User: The target is a sulfur transferase domain-containing protein.

Target sequence: MKIVRKINNELAIAGQITLEQLPQIAQEGFKSVLNLRSPNEQGFLNSEPEKVEFLGLSYINIPVKSEVMNDETATSLLEQINKLSKPLLMHCDYAMRSAVIVLMYIVIWQGATLQQAFKQVEKFGLFRTVSD

Starting minibinder sequence: MPPNARYAIGKLEAIKNSPYTTEEERKAIERIKQEFIRDVEALKVPTHLSIITLFLKALLKVAEVLFESIRRQ

The predicted pose of the binder on its target:
């Protein structure tokens, strides 16, 4: 699915998945969906949890905002990501928050350097950087 | 300044100076970079986790800036 950006065999990121696209997510073998959007965002799909669960996937919504990011919330988020069945699709509205969170997971949980993690993420053009 | 913080500053500069970054976005990203620098300098004990968390917070702010620019079009 072209709107899904695979990081590795266990993790992928995307922007908002439509309800019509969710069956293909299940067909591609994802086991869990992590929604990083806040429920009060314009365009938040209130019926997404029910549709995801109907397809046999696990669903969790963990809102991510800059104002609440700290060592405690980061650690809690990483623990929750680690517990979710893989392959995991992390999504937000335009994939950018998802890219940030997967970068955190790769660095802190998987022990990569910032450079190694950023290289895996910036190839999707989400941060408007040029990799040398 | 710790090496990971220096790397983070360099990435914020690269985003700011991208040819795709508008003037409004550039100004906002400059402010985010300065906030990151101040937050790192304010750490009593700069740990790897604290610096990474501050960088991730800065990147989330950048994402919010870039998203706001898309919505205004």
């Amino acid at each position: 699915m072209k709107i899904v950006r695979k990081i590795n065999n266990e993790l992928a990121i995307a922007g908002q998945i439509t309800l019509e696209q969710l069956p293909q997510i299940a067909q591609e073998g994802f086991k869990s969906v992590l929604n990083l959007r806040s429920p009060n965002e314009q365009g938040f799909l209130n019926s997404e949890p029910e549709k995801v669960e109907f397809l046999g996937l696990s669903y969790i919504n963990i809102p991510v905002k800059s104002e609440v990011m700290n060592d405690e919330t980061a650690t809690s988020l990483l623990e929750q990501i680690n517990k979710l069945s893989k392959p995991l699709l992390m999504h937000c509205d335009y994939a950018m928050r998802s890219a940030v969170i997967v970068l955190m997971y790769i660095v802190i949980w998987q022990g990569a350097t910032l450079q190694q993690a950023f290289k895996q993420v910036e190839k999707f053009g989400l941060f408007r950087t040029v990799s040398d | 300044m710790p090496p990971n913080a220096r790397y983070a500053i360099g990435k914020l500069e690269a985003i700011k100076n991208s040819p795709y970054t508008t003037e409004e976005e550039r100004k906002a990203i400059e402010r985010i970079k300065q906030e990151f620098i101040r937050d790192v300098e304010a750490l009593k004990v700069p740990t790897h986790l604290s610096i990474i968390t501050l960088f991730l917070k800065a990147l989330l702010k950048v994402a919010e800036v870039l998203f706001e620019s898309i919505r205004r079009q």

All structures and outcomes here are computed rather than measured, so real binding may differ.

Is L60F a predicted upgrade over the starting design for binding?

Reply: No, it's a predicted downgrade. The binder's Leu60, on helix 3, nestles among the target's Val64, Ser66, Met69, Arg97 and Val100. Phenylalanine keeps these neighbours and reaches target Ile101, but binder Leu49 and Ser50 lose target Asp71, and binder Lys57 loses target Ser66. The bulkier ring may nudge the helix out of place. The start remains the running best.

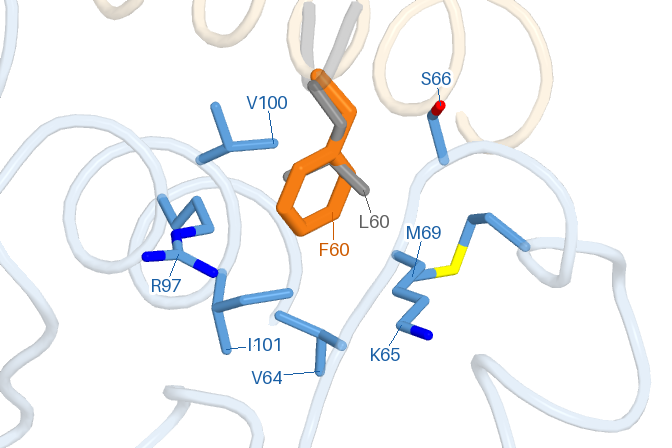
L60F among target Val64, Met69, Val100 and Ile101, with the old side chain gray, the new one orange and target residues blue. Only one of the repeated predictions is pictured each time, with dashes for its possible hydrogen bonds; some don't hold up in repeat predictions, and the text doesn't count them.

User: Is predicted binding lower or higher after F67W?

Reply: Neither; essentially the same. On helix 3, tryptophan rests against the target's Asp93 and Tyr94 as phenylalanine does. Its added hydrogen bond to Asp93 brings no clear benefit, so it isn't kept.

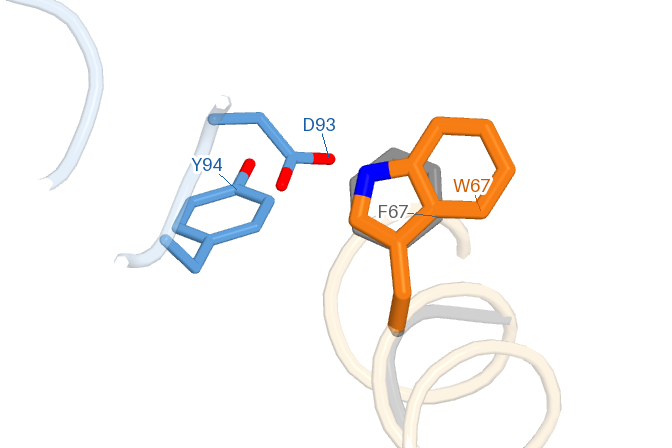
F67W beside target Asp93 and Tyr94.

User: Identify the expected impact of Y7Q+K57D on binding strength.

Reply: Predicted binding strength decreases. Binder Tyr7, on helix 1, lies against target Leu114 and Gln115, while Lys57, on helix 3, lies along target Ser66 and Met69. Both replacements only graze the target, and binder Lys11 and Phe55 also lose contacts. Aspartate may be too short, and unwelcome near the target's acidic Glu67, but either substitution could be responsible. Both are dropped.

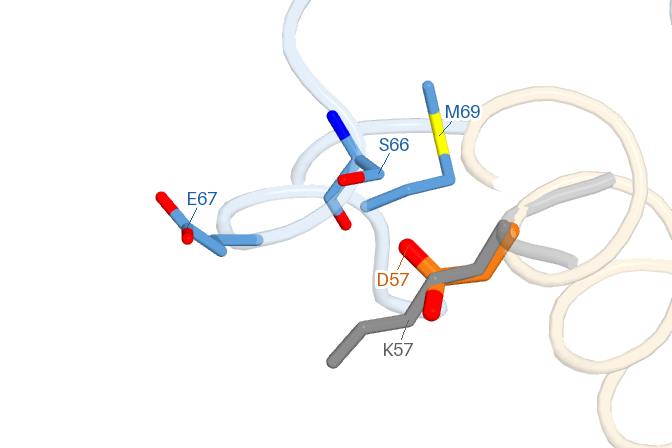
K57D near target Ser66, Glu67 and Met69.

User: Is K11M+F67E a predicted upgrade over the running best?

Reply: Yes, it's an upgrade in the predictions. On helix 1, Met11 keeps lysine's contact with target Phe118 but gives up the salt bridge to target Glu122. Binder Glu67 stays against target Tyr94 and forms a salt bridge with target Arg97. A charged side chain may suit this polar patch better than an aromatic ring, though neither substitution can take the credit alone. Both enter the running best.

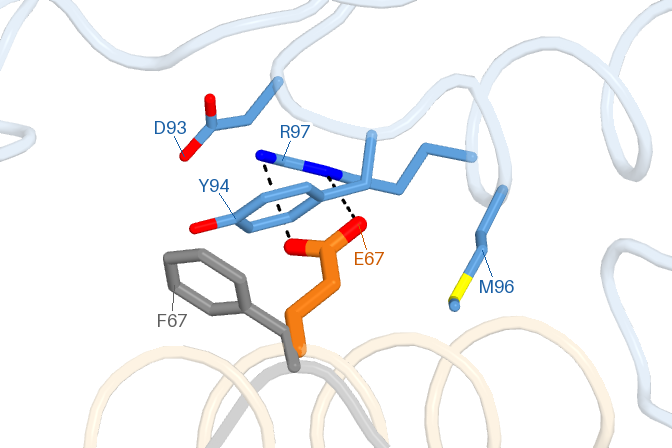
F67E beside target Asp93, Tyr94, Met96 and Arg97.

User: Is modelled binding lower or higher after N4V+S50T?

Reply: Neither; it hardly moves. Val4, on helix 1, meets target Leu114 more fully than asparagine, and Thr50, on helix 3, turns a faint contact with target Asp71 into a hydrogen bond. Binder Lys57 loses a hydrogen bond to the backbone of target Ser66, perhaps offsetting the gains. Neither substitution is kept.

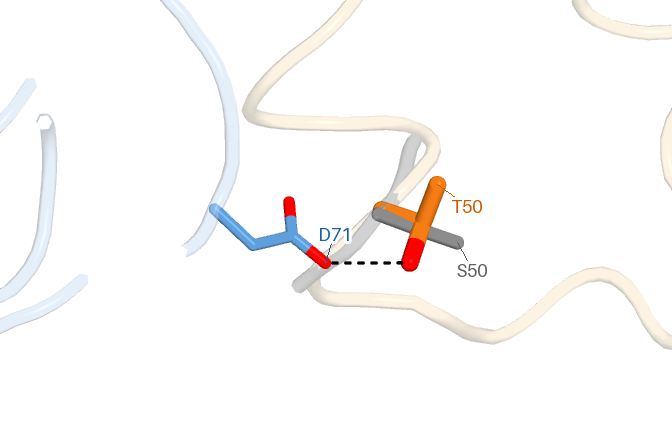
S50T next to target Asp71.

User: What is the expected impact of S50A+L60N on binding strength?

Reply: Predicted binding strength falls sharply. Binder Ala50 loses serine's light touch on target Asp71. Binder Asn60 still meets target Ser66 and Met69, but loses leucine's contacts with Val64, Arg97 and Val100. A short, polar side chain in a largely hydrophobic pocket is the likelier cause, although this step doesn't isolate it. The running best stands.

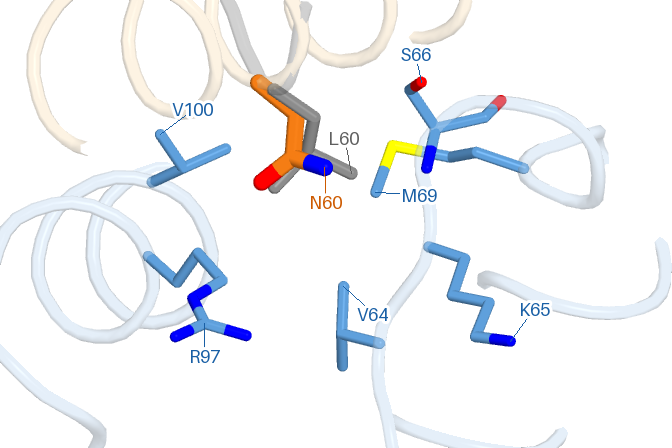
L60N among target Val64, Ser66, Met69, Arg97 and Val100.

User: Is T22N an upgrade for predicted binding?

Reply: No, it's a sideways move. Thr22, in a binder loop, only brushes target Arg128, and asparagine makes no lasting contact, so there seems little to lose. Thr22 stays.

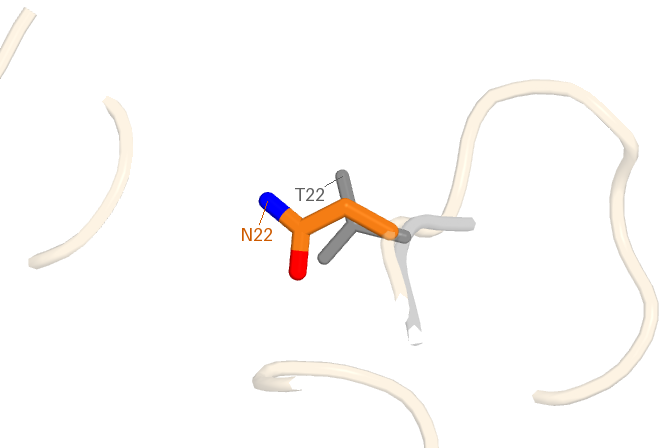
T22N, with no target residue close enough to be drawn.

User: Is binding expected to be lower or higher after Y7D+H48W?

Reply: Neither; about the same. Binder Asp7 gives up target Leu114 but hydrogen-bonds to Gln115, while binder Met11 gains contact with both. On helix 3, Trp48 covers target Val107 and Ile108, where histidine only skims Val107, but binder Ile52 loses Val107. These exchanges may cancel out, and the pair isn't carried forward.

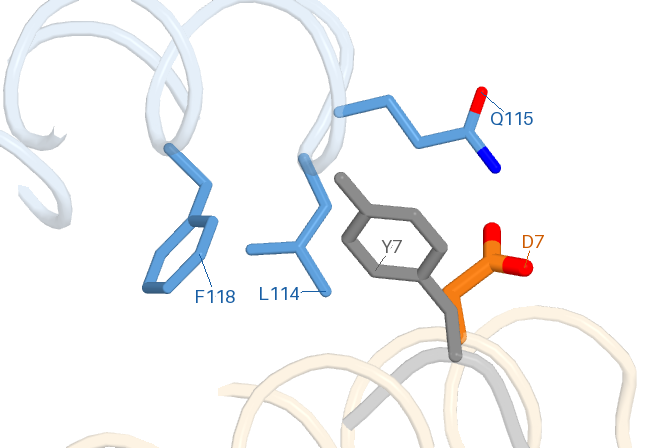
Y7D near target Leu114, Gln115 and Phe118.

User: Identify the impact of K57R on computed binding strength.

Reply: It is essentially unaffected. Like the binder's lysine, arginine lies along target Ser66 and Met69 and hydrogen-bonds to the Ser66 backbone. Either long, positive side chain appears to serve, and Lys57 stays.

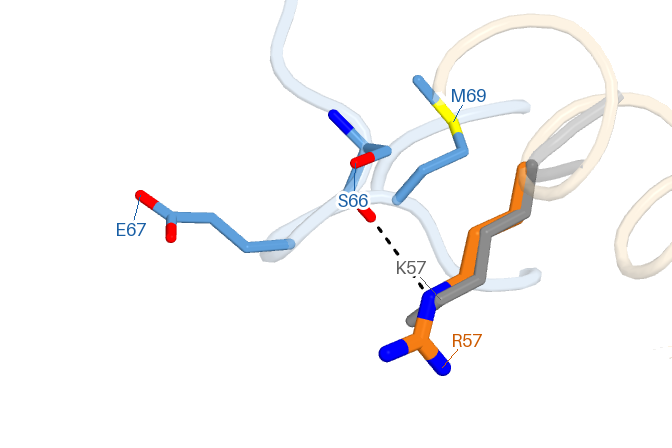
K57R alongside target Ser66, Glu67 and Met69.

User: Is E64N a predicted upgrade over the running best?

Reply: No, it comes out level. Glu64, on helix 3, hydrogen-bonds to both the side chain and backbone of target Ser66, whereas asparagine has no steady partner. Those bonds may be dispensable, or a regained bond from binder Ser50 to target Asp71 may compensate. Glu64 is retained.

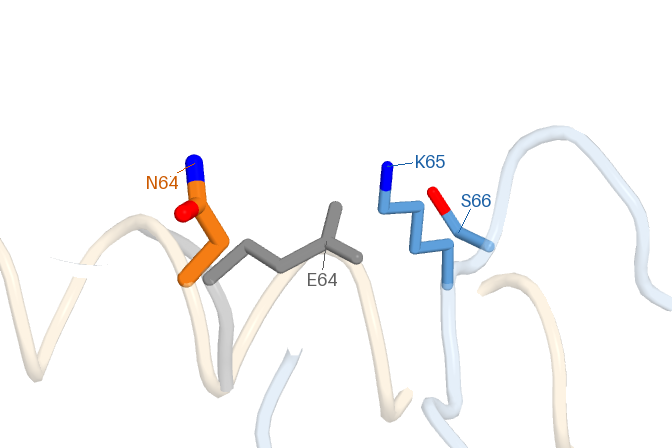
E64N near target Lys65 and Ser66.

User: Is predicted binding lower or higher after S18E+E67R?

Reply: Neither; essentially the same. In a binder loop, Glu18 loses serine's hydrogen bond to the backbone of target Arg128. Binder Arg67 trades the salt bridge with target Arg97 for bridges to target Glu41 and Asp93, while sitting close to Arg97's like charge. This patch seems to offer partners for either charge. The running best is unchanged.

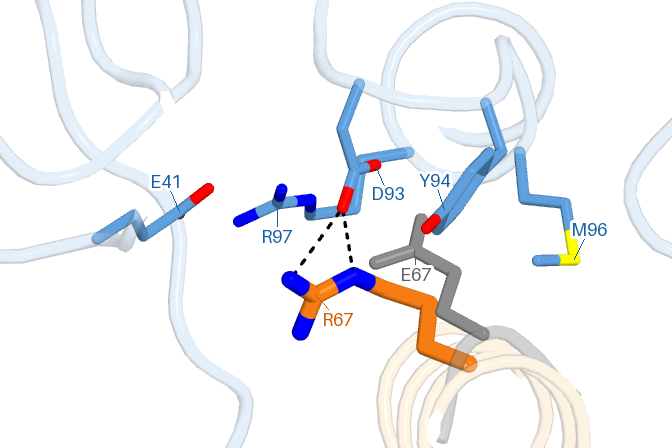
E67R among target Glu41, Asp93, Met96 and Arg97.

User: How does Y20E affect expected binding strength?

Reply: It leaves it about level. This binder loop residue hydrogen-bonds to target Arg128 through its own backbone, and glutamate preserves both that bond and the packing. That probably explains why the ring isn't missed. Tyr20 stays.

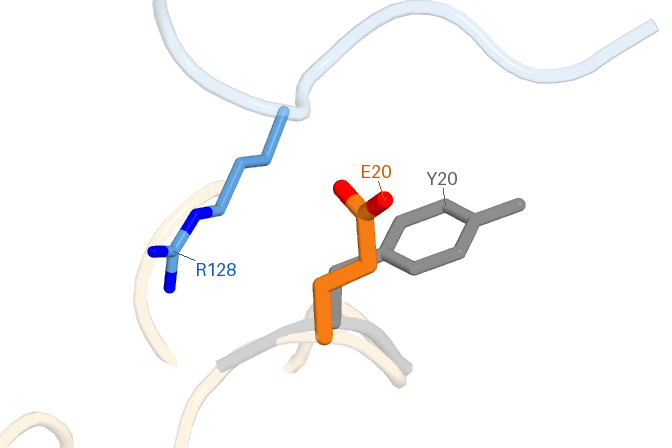
Y20E beside target Arg128.

User: Is I15V an upgrade for modelled binding?

Reply: No, it's a sideways move. Ile15, on helix 1, leans on target Phe127 and Thr129, which the shorter valine scarcely reaches. Close packing here appears to add little. Valine isn't adopted.

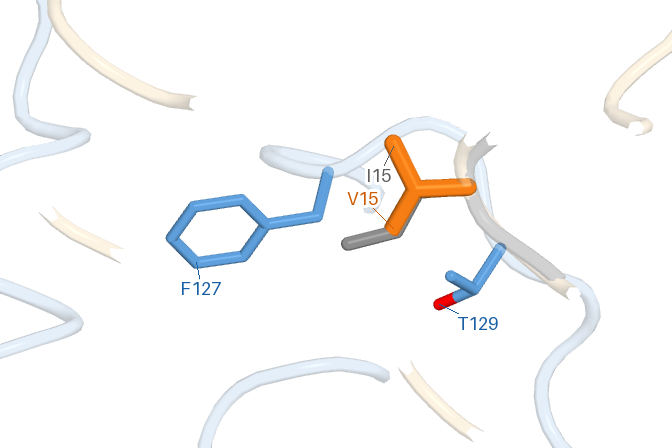
I15V near target Phe127 and Thr129.

User: Is computed binding lower or higher after T53F+E64W?

Reply: Lower. Thr53, on helix 3, touches target Asn70 and hydrogen-bonds to Asp71. Phenylalanine reaches target Ala74 and Ile108 but cannot make that bond. Binder Trp64 loses glutamate's bonds to target Ser66, and binder Lys57 and Leu60 shed contacts too. Since E64N loses the Ser66 bonds harmlessly, suspicion falls on Phe53, though tryptophan's bulk could also matter. Both are dropped.

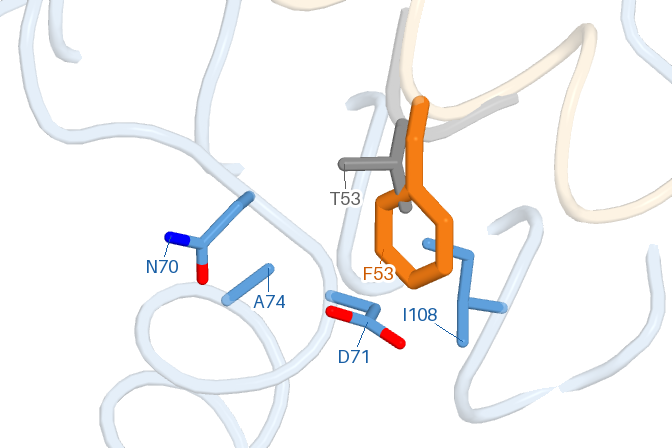
T53F among target Asn70, Asp71, Ala74 and Ile108.

User: Identify the expected impact of M11E on binding strength.

Reply: Predicted binding strength is essentially unaffected. Binder Glu11 keeps methionine's contact with target Phe118, though it brings a like charge near target Glu122. Methionine itself therefore seems unnecessary, but it remains in the running best.

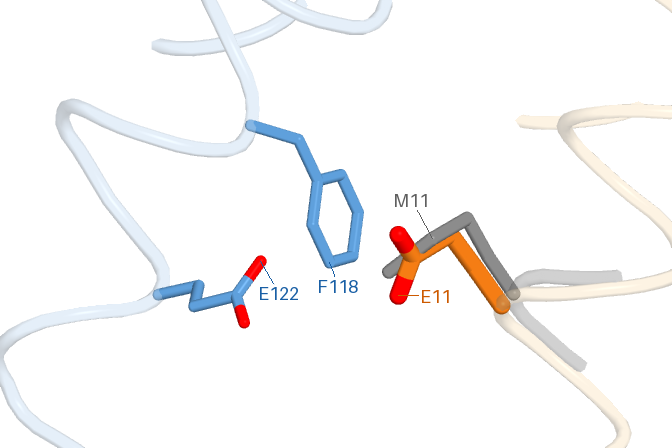
M11E near target Phe118 and Glu122.

User: Is K57N+E67F a predicted upgrade over the running best?

Reply: No, it's a predicted downgrade. Binder Asn57 leaves target Ser66 and hydrogen-bonds to the backbone of target Met69 instead, while binder Lys61 and Glu64 also lose contacts with Ser66. Binder Phe67 keeps target Tyr94 but forfeits the salt bridge to Arg97. Either loss could contribute, and neither substitution is kept.

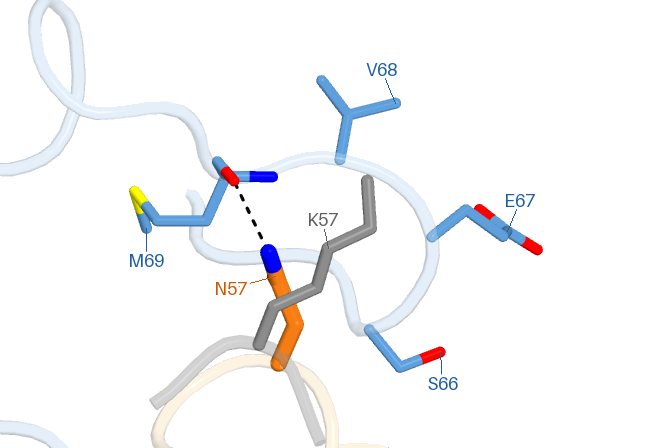
K57N alongside target Ser66, Glu67, Val68 and Met69.

User: Is modelled binding lower or higher after Y7V+E64D?

Reply: Neither; much the same. Binder Val7 meets target Leu114 and Gln115 as tyrosine does, and binder Met11 joins in. The shorter Asp64 on the binder loses the hydrogen bonds to target Ser66, again suggesting they are optional. The running best stands.

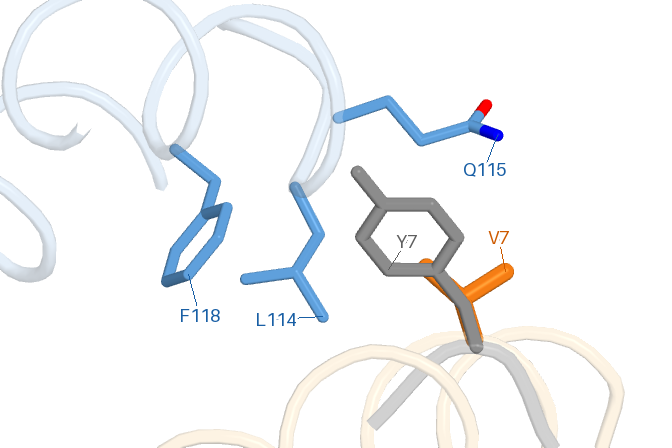
Y7V near target Leu114, Gln115 and Phe118.

User: What impact is L56G expected to have on binding strength?

Reply: Predicted binding strength increases. Leu56, on helix 3, presses against target Val100 and Met104, which glycine hardly contacts. Elsewhere, binder Ile52 gains target Met104, binder Asn4 settles against target Leu114, and binder Ser50 hydrogen-bonds to target Asp71, although binder Leu49, Thr53 and Lys57 give up some contact. Glycine usually destabilizes a helix, and its own contacts don't explain the gain. Removing bulk may let the helix seat more comfortably. L56G joins the running best.

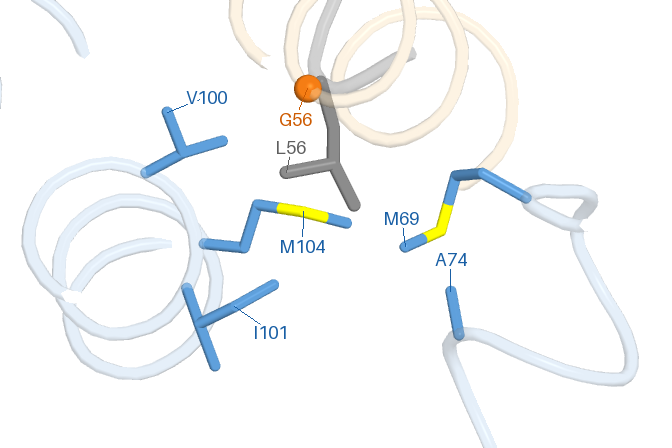
L56G among target Met69, Ala74, Val100 and Met104.

User: Which design is best overall?

Reply: The one carrying K11M+L56G+F67E, which is predicted to bind far better than the start and has a confidently modelled interface.

Final sequence: MPPNARYAIGMLEAIKNSPYTTEEERKAIERIKQEFIRDVEALKVPTHLSIITLFGKALLKVAEVLEESIRRQ

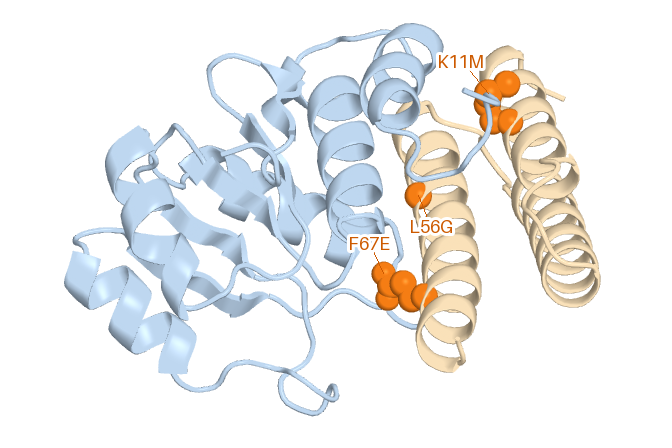
The whole final complex, with the target pale blue, the binder pale orange and side chains that differ from the start as orange spheres.

User: What does this target want from a binder?

Reply: The predictions favor an interface carried by helix 3, with side chains sized to fit. Binder position 60 does best with leucine, in the pocket lined by target Val64, Met69 and Val100, while position 56 prefers glycine to leucine. The binder's hydrophobic Ile52, Phe55 and Leu59 cover the adjoining surface, though no step varies them.

Around this core, the favored binder has a small hydrogen-bonding residue, threonine, at 53 for target Asp71, and lysine or arginine at 57 along target Ser66 and Met69. A charged residue at 67 appears to suit the patch around target Asp93 and Arg97. These preferences rest largely on paired substitutions, so they are less certain. Binder positions 11, 15, 20 and 22 tolerate the alternatives tried, and 7 and 64 accept some smaller residues.

The predictions argue against phenylalanine at binder position 60 and, more tentatively, against a short polar residue there, a bulky ring at 53 or a shortened side chain at 57. They favor the fit of the whole helix over extra contacts at any one position.